The target was a cupin domain-containing protein from Flavobacteriaceae.

Target sequence: MKQLLRFALCTALVLAVFGCKESAPATPADQSTPEAPETPKVASLEIDPLTDPLVVGKDYIQMFSDTLGVQMYLMTMKPGDSVGLHVHPDHTVYVLEGGKLMLYLDGTETMEMELPTGAGFVSGPLTDAATNIGDTEIQLIISEIYRPRE

Starting minibinder sequence: MQTVEVEAAGEKNEIEVPELAFLMLGDVMVMPVEIDGKEYTVIVEGQEDPETGEFYWFLVVENDDDVYTKRLN

Here is the predicted structure of the unmutated complex.
């Protein structure tokens, strides 16, 4: 039967507790301002063009949508194509056509990574650069998620 | 790619999984794989052991009839 296919994530992390739910909504007192001058929304809108994936990778991107705090696009890399250093927020990648990348993480760490066609990834923020070092064209559907987590 | 030993339909099998070094806590990879003519879904998540704090990749290989899990690291 089909009930056997339940994917269960163990959430033993419950200790991340939430302190009490009722504990005061700490109105920050003098920090009583609401949540801080949280230069608020500016942060949610501010994308550094020097590291924006849509700017750095512009030659390889076909934009699909930019809505709900999410930018979704197709990235196409021919053999030898390279995207310079850029910063992702929370993001997804779906591999439409796989291939081999040389991936540079955190500036100096590099690795060869083979992307299987049909793989999907959901990841937290990442700074990377990538070169298609294979002999096939790579196609990825990517979503950059700038909407804050809850 | 790396070769990972798994069990599918009660038999030992090997599958190829991409390098996972970039897959951090809470990150997930999902991909299809075929084992003995049947399609499976492979899911890998970065997890932390709640008792020891040890990081590992948690692998699930499943389809409608079968499920296998394993810690990688």
């Amino acid at each position: 039967m089909k009930q056997l296919l339940r994917f269960a994530l163990c959430t033993a992390l419950v200790l991340a507790v939430f302190g009490c739910k009722e504990s005061a909504p700490a109105t920050p007192a003098d920090q009583s301002t609401p949540e801080a001058p949280e230069t608020p929304k500016v942060a949610s809108l501010e994308i550094d063009p020097l590291t924006d994936p849509l700017v750095v990778g512009k030659d390889y991107i076909q934009m699909f949508s930019d809505t709900l705090g999410v930018q979704m696009y197709l990235m196409t890399m021919k053999p030898g194509d390279s995207v310079g250093l850029h910063v992702h927020p929370d993001h997804t990648v779906y591999v439409l056509e796989g291939g081999k990348l040389m991936l540079y993480l955190d500036g100096t760490e590099t690795m060869e990574m083979e992307l299987p066609t049909g793989a999907g990834f959901v990841s937290g923020p990442l700074t990377d650069a990538a070169t298609n070092i294979g002999d096939t064209e790579i196609q990825l559907i990517i979503s950059e998620i700038y909407r804050p987590r809850e | 790619m790396q070769t990972v030993e798994v069990e599918a339909a009660g038999e030992k099998n090997e599958i190829e999984v991409p390098e996972l070094a970039f897959l951090m806590l809470g990150d997930v990879m999902v991909m299809p794989v075929e084992i003995d003519g049947k399609e499976y879904t492979v899911i890998v998540e970065g997890q932390e052991d709640p008792e020891t704090g040890e990081f590992y990749w948690f692998l699930v290989v499943e389809n409608d009839d079968d499920v296998y899990t394993k810690r990688l690291n």

Every complex described here was modelled, so the structures and binding outcomes are predictions rather than measurements.

The call for binder changes M29->F and V60->T was that predicted binding went sharply down. M29, on strand 3, had rested on target F121; the phenylalanine added target A119, and T60 newly reached target R6. But the binder shifted, and its D27 traded contacts with target S123 and G124 for a backbone hydrogen bond to V122.

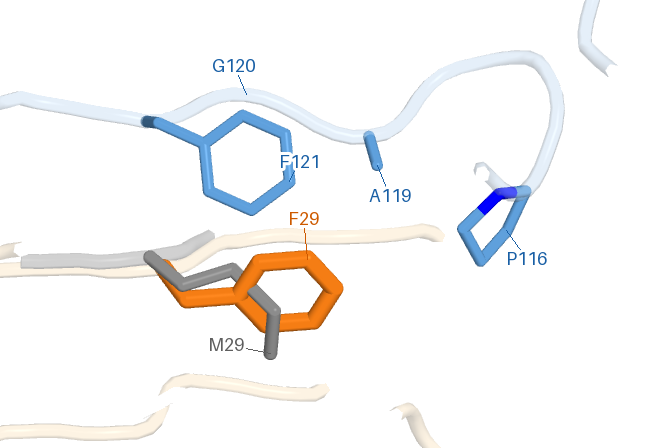
Binder M29->F, with the old side chain gray and the new one orange, beside target P116, A119, G120 and F121 in blue. In every panel, a dashed line is a polar contact in that particular model; a bond that most other predictions lack is treated as absent in the text.

The variant with M29->F and V67->T behaved in the model as a badly compromised binder. F29 again covered target A119 and F121, while position 67 lost a glancing contact with target L4. Binder F22 came off target M113 and F121 as its neighbours moved onto F121, suggesting that helix 1 had settled less favorably.

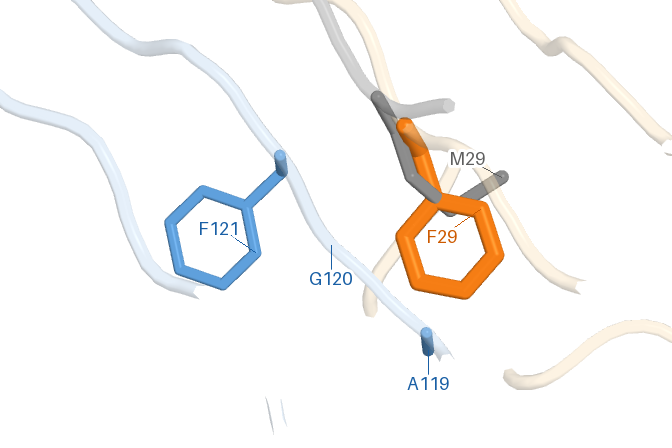
Binder M29->F beside target A119, G120 and F121.

The A21->P, M29->F variant was expected to keep about the affinity of the baseline, still the starting design. Proline sat against target M111, which alanine had only grazed, and F29 made the same contacts as before. The proline may have offset a cost of F29, but neither was tried alone or kept.

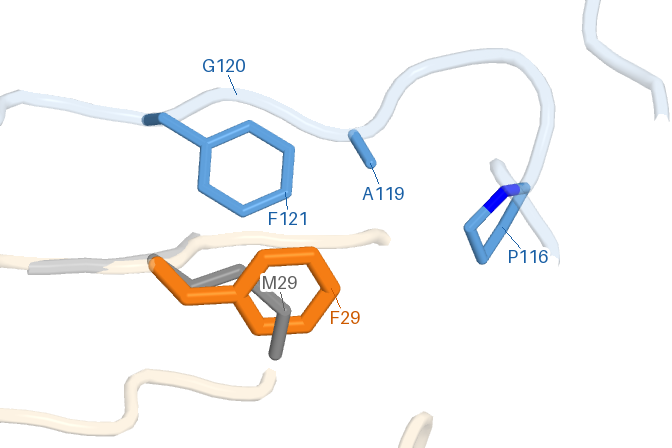
Binder M29->F with target P116, A119, G120 and F121.

Against the baseline, the G26->F, V28->F variant was predicted to bind tighter. Where the loop glycine had made no stable contact, F26 lay across target F121, V122 and S123. F28 kept its backbone hydrogen bond to target V122 and added side-chain contact there, while binder F22 gained target L103, M111 and L115. Burying more nonpolar surface beside the paired strands probably helped, and both changes entered the baseline.

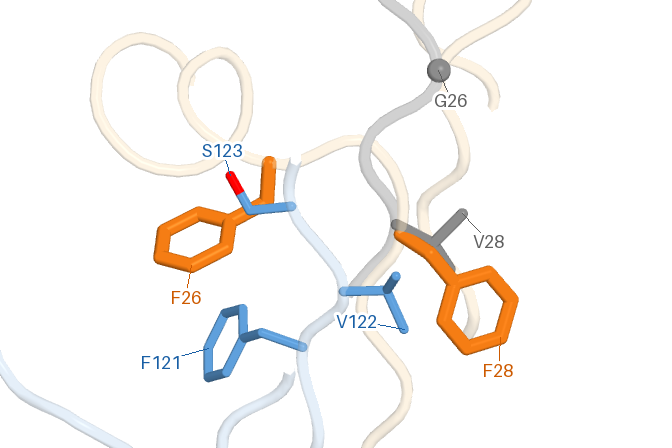
Binder G26->F and V28->F with target F121, V122 and S123.

Much weaker binding was computed for F26->Y with M31->F. F26 had covered target F121 through S123, and M31 had fitted against target P116 and A119, but the variant could not be placed reliably. Either a hydroxyl at a largely nonpolar site or a rigid ring replacing flexible methionine could have been responsible.

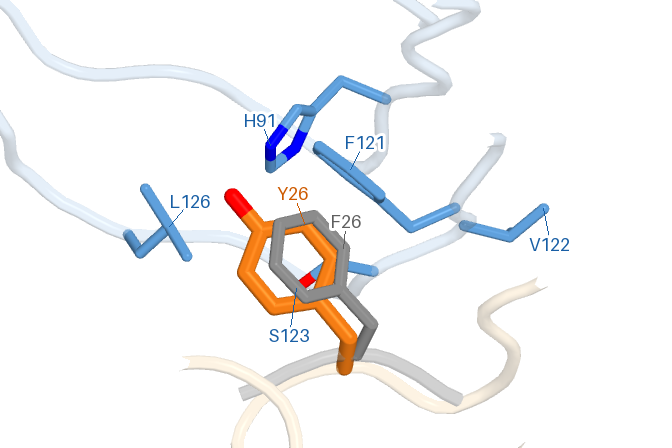
Binder F26->Y with target H91, F121, V122, S123 and L126.

For F22->I with V30->R, the prediction was binding far down. F22 had occupied the hydrophobic patch of target L103, M111, M113, L115 and F121, and V30 had paired backbones with target G120. No dependable binding mode remained. A long, charged arginine might have disrupted the strand pairing, though the isoleucine could not be excluded.

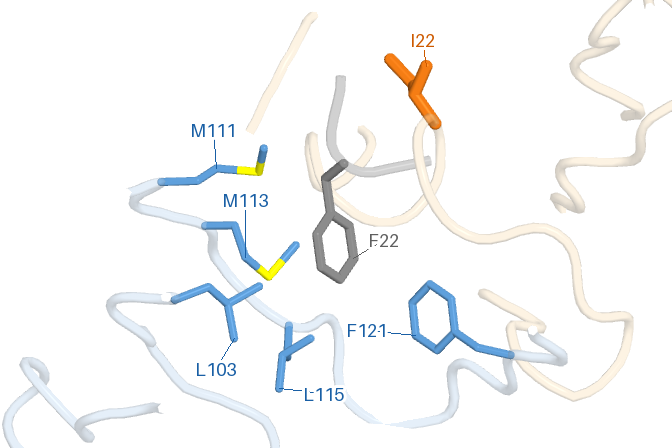
Binder F22->I, superposed on the earlier design's pose, with target L103, M111, M113, L115 and F121.

Variant F22->V behaved as an improved binder in the model and became the baseline. Of the patch the ring had covered, valine kept only target M113. The binder moved, however: its F26 reached target M113 while leaving V122, and its M1 gained a backbone hydrogen bond to target E114. The smaller side chain apparently allowed better seating overall, despite touching less itself.

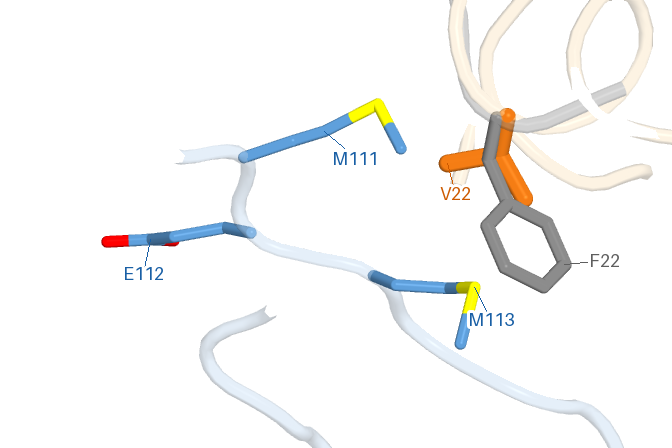
Binder F22->V, with the old binder superposed on the new pose, beside target M111, E112 and M113.

The M1->Q, E48->K variant was predicted to lose affinity. Binder M1 had lain against target E114 and P116, whereas glutamine only brushed them and lost the hydrogen bond to E114. Position 48 stayed clear of the target, so losing the nonpolar methionine seemed the likelier cause.

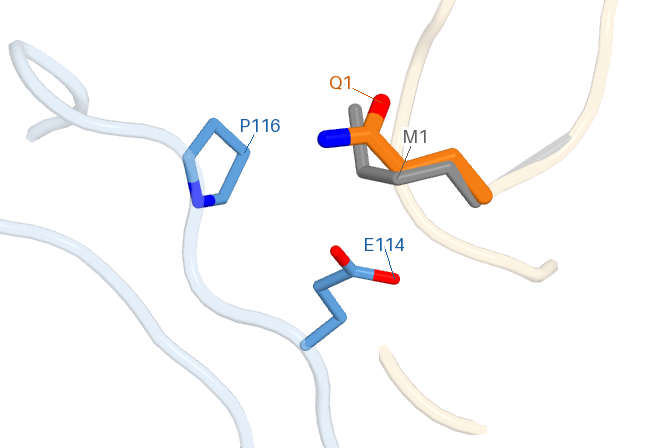
Binder M1->Q with target E114 and P116.

Compared with the baseline, the L25->E, Y56->R variant bound far more weakly in the model. Glutamate retained leucine's contact with target L105 and added a backbone hydrogen bond to target S123, while binder M1 lost its bond to target E114. Placing a charge against a leucine was plausibly costly, although R56, away from the interface, might have disturbed the binder's own sheet.

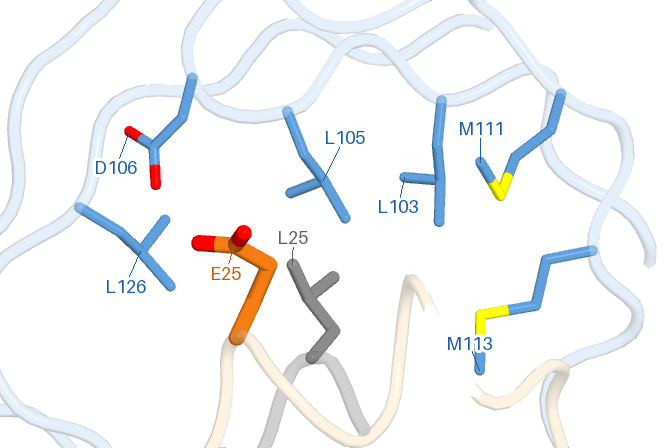
Binder L25->E with target L103, L105, D106, M111, M113 and L126.

The calculation for M29->L with F58->L gave much weaker binding. Leucine still met target F121 as M29 had, and position 58 made no lasting contact either way. The losses were remote: binder M1 and P18 both left target P116 as the complex rearranged. The local contacts did not explain that movement.

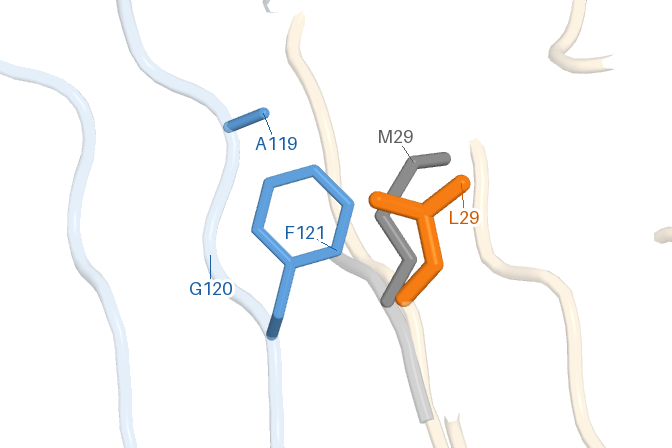
Binder M29->L with target A119, G120 and F121.

The call on F28->L with M31->Y was a steep fall in predicted binding. F28 had held target V122 by both backbone and side chain, and M31 had met target P116 and A119; the variant yielded no trustworthy complex. This second aromatic at position 31 hinted at limited room there, though each had come with another change.

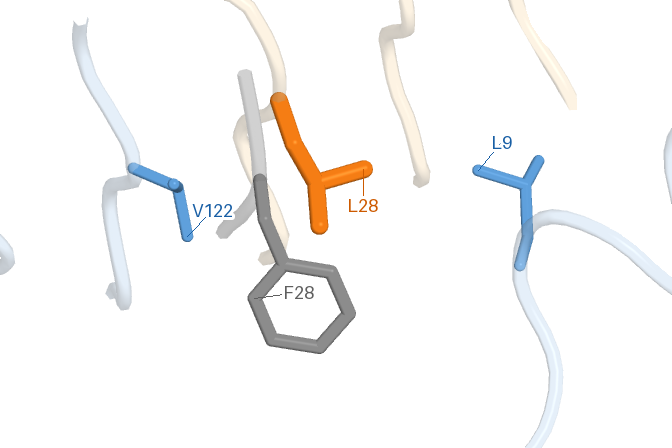
Binder F28->L with target L9 and V122.

As modelled, the variant with A21->D and V22->L behaved as a compromised binder. Aspartate skimmed target M111 much as alanine had, while leucine added M111 to valine's contact with target M113. Either a charge beside these methionines or the extra bulk at position 22 may have outweighed that gain.

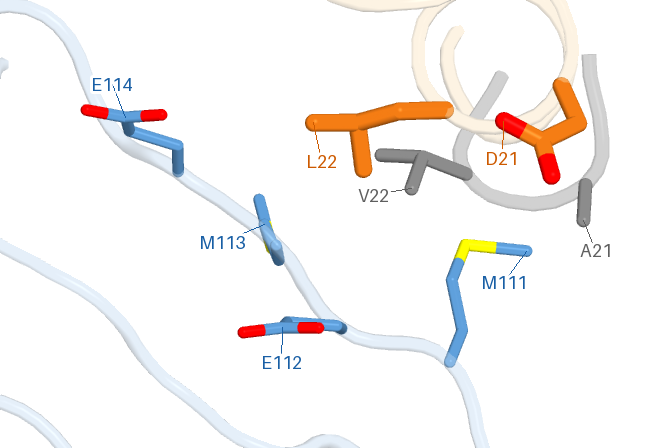
Binder A21->D and V22->L with target M111, E112, M113 and E114.

The F26->P, D27->G variant was expected to lose a great deal of affinity. F26 had leaned on target M113, F121 and S123, and D27 had hydrogen-bonded to the backbone of target V122 and G124. Without them, no convincing placement emerged. Besides removing the ring, the proline and glycine probably altered the backbone leading into strand 3.

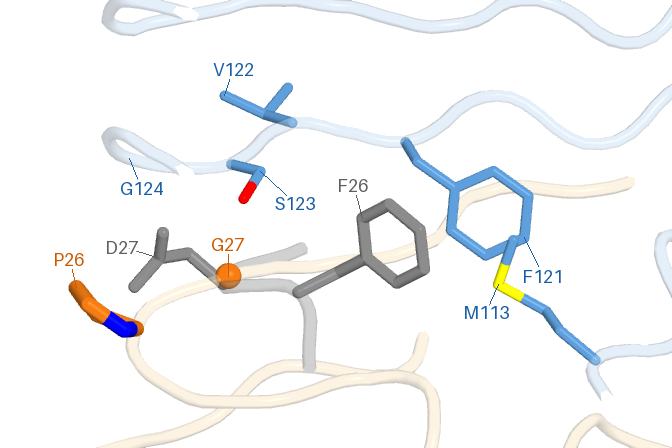
Binder F26->P and D27->G, superposed on the earlier design's pose, with target M113 and F121 through G124.

Set against the baseline, the A21->G, G46->R variant was predicted to bind tighter, and both changes were carried forward. G21 only grazed target M111, like the alanine, and position 46 engaged the target neither before nor after. As the binder shifted, its L25 gained a backbone hydrogen bond to target S123 and its M1 lost the one to target E114. That exchange offered no clear explanation.

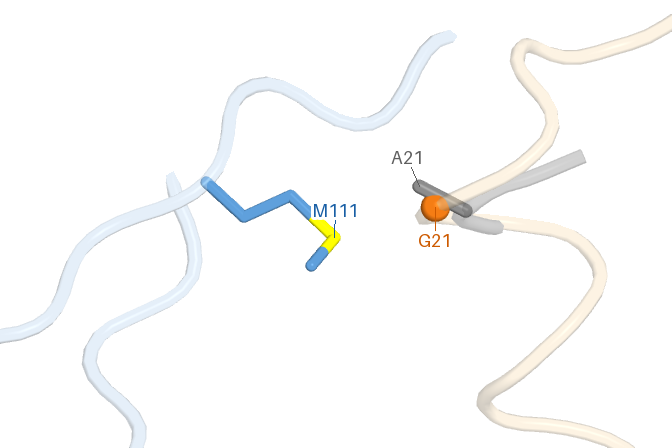
Binder A21->G beside target M111.

Essentially unaltered binding was computed for F55->R with D64->A, and the baseline stood. Position 55 remained off the interface, and position 64 merely swapped faint contacts with target M1 and K2 for one with Q3, consistent with both being peripheral.

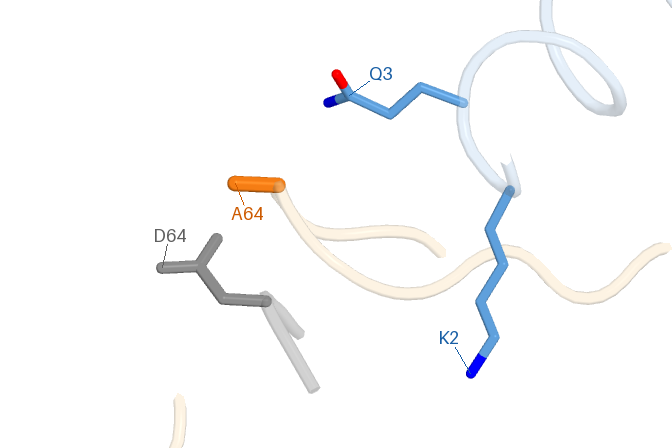
Binder D64->A with target K2 and Q3.

For F26->G with I43->V, the call was that modelled binding dropped steeply. F26 had bridged target M113, F121, V122 and S123, whereas glycine scarcely reached the last two. The shorter V43 also loosened a contact with target R6. Losing the ring was probably the larger cost, though the pair did not isolate it.

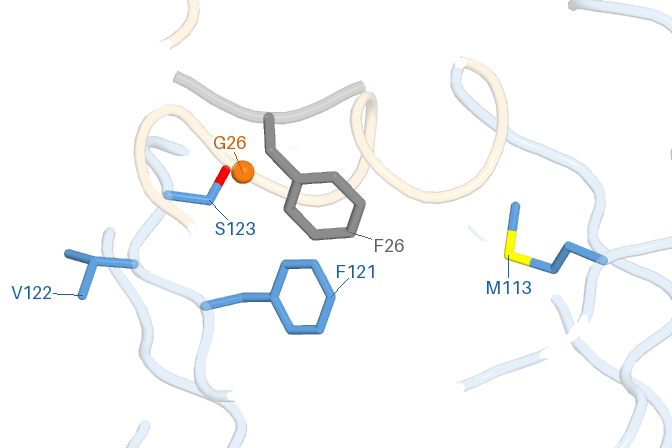
Binder F26->G with target M113, F121, V122 and S123.

The variant with V22->H and D27->N behaved as a severely compromised binder in the prediction. Histidine kept valine's contacts with target M111 and M113, asparagine kept the pairing with target V122, and they added hydrogen bonds to the target backbone at E112 and G124, respectively. Yet binder M1 left target E114 and P116, and binder P18 also left P116. The new bonds seemingly could not make up for the altered seating.

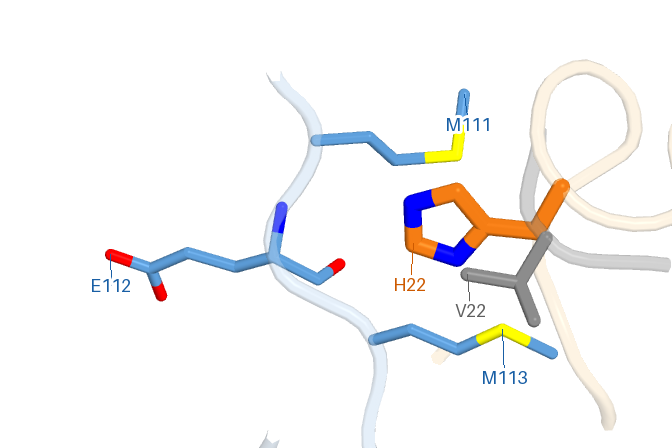
Binder V22->H with target M111, E112 and M113.

The D64->G variant was predicted to keep roughly the baseline's affinity and was not adopted. Aspartate had only brushed target M1 and K2, and glycine made no persistent contact, again suggesting that this loop side chain contributed little.

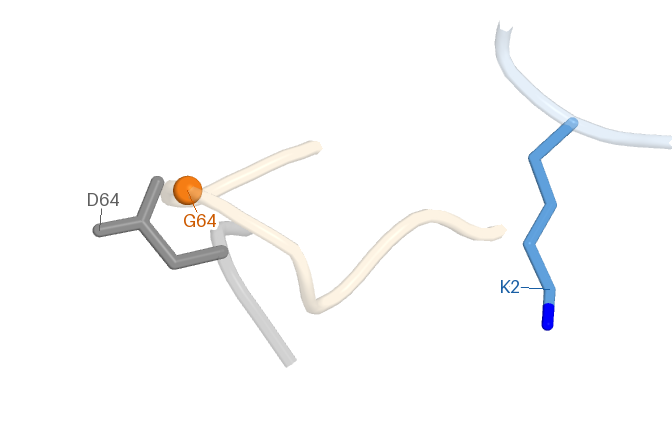
Binder D64->G beside target K2.

Relative to the baseline, the F26->E variant was computed to bind far more weakly. Glutamate still touched target F121 and hydrogen-bonded to S123, but gave up the ring's contacts with target M113 and V122, and binder L25 lost its bond to target S123. Made alone, this change gave the clearest evidence that the site preferred a hydrophobic ring to a charge.

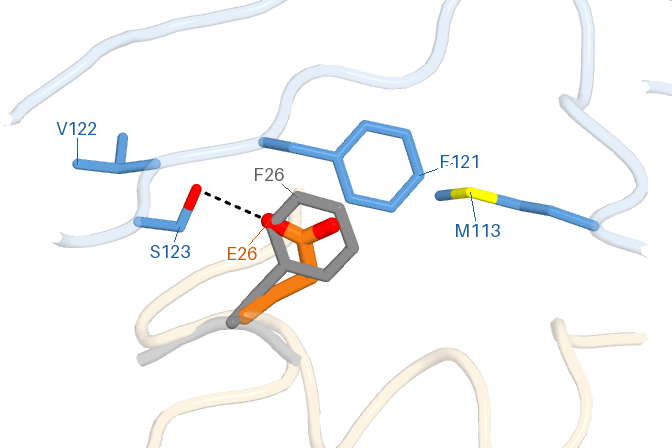
Binder F26->E with target M113, F121, V122 and S123.

The best design overall carried A21->G, F22->V, G26->F, V28->F and G46->R. It was predicted to bind far better than the start, with a confidently modelled interface.

Final sequence: MQTVEVEAAGEKNEIEVPELGVLMLFDFMVMPVEIDGKEYTVIVERQEDPETGEFYWFLVVENDDDVYTKRLN

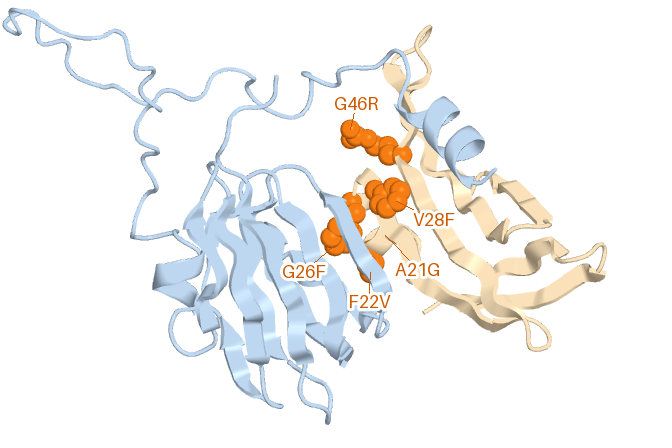
The final complex, with the target pale blue, the binder pale orange and side chains that differ from the start as orange spheres.

The predictions favored a binder that paired its strand 3 with the target's strand, D27 and F28 to target V122 and V30 to target G120, and flanked that pairing with nonpolar side chains. They favored phenylalanine at binder position 26, spanning target M113 and F121 through S123, together with phenylalanine at 28, and a small hydrophobic valine at 22 against target M111 and M113. Binder L25 on target M111, M29 on target F121, and M1, P18 and M31 around target P116 completed the main surface. Binder I43, E62 and V67 met the target's N-terminal helix, while G21 and R46 helped as a pair for reasons that remained unclear.

The models argued against a charge at binder position 26. Less certainly, since the changes came in pairs, they also disfavored glycine, proline or tyrosine there, charges at 25 or 30, aromatics at 31, a polar residue at 1, and leucine or histidine in place of V22. Positions 55 and 64 tolerated the changes tried. Added contacts or hydrogen bonds were no guarantee of better predicted binding, particularly when the binder shifted and gave up contacts elsewhere.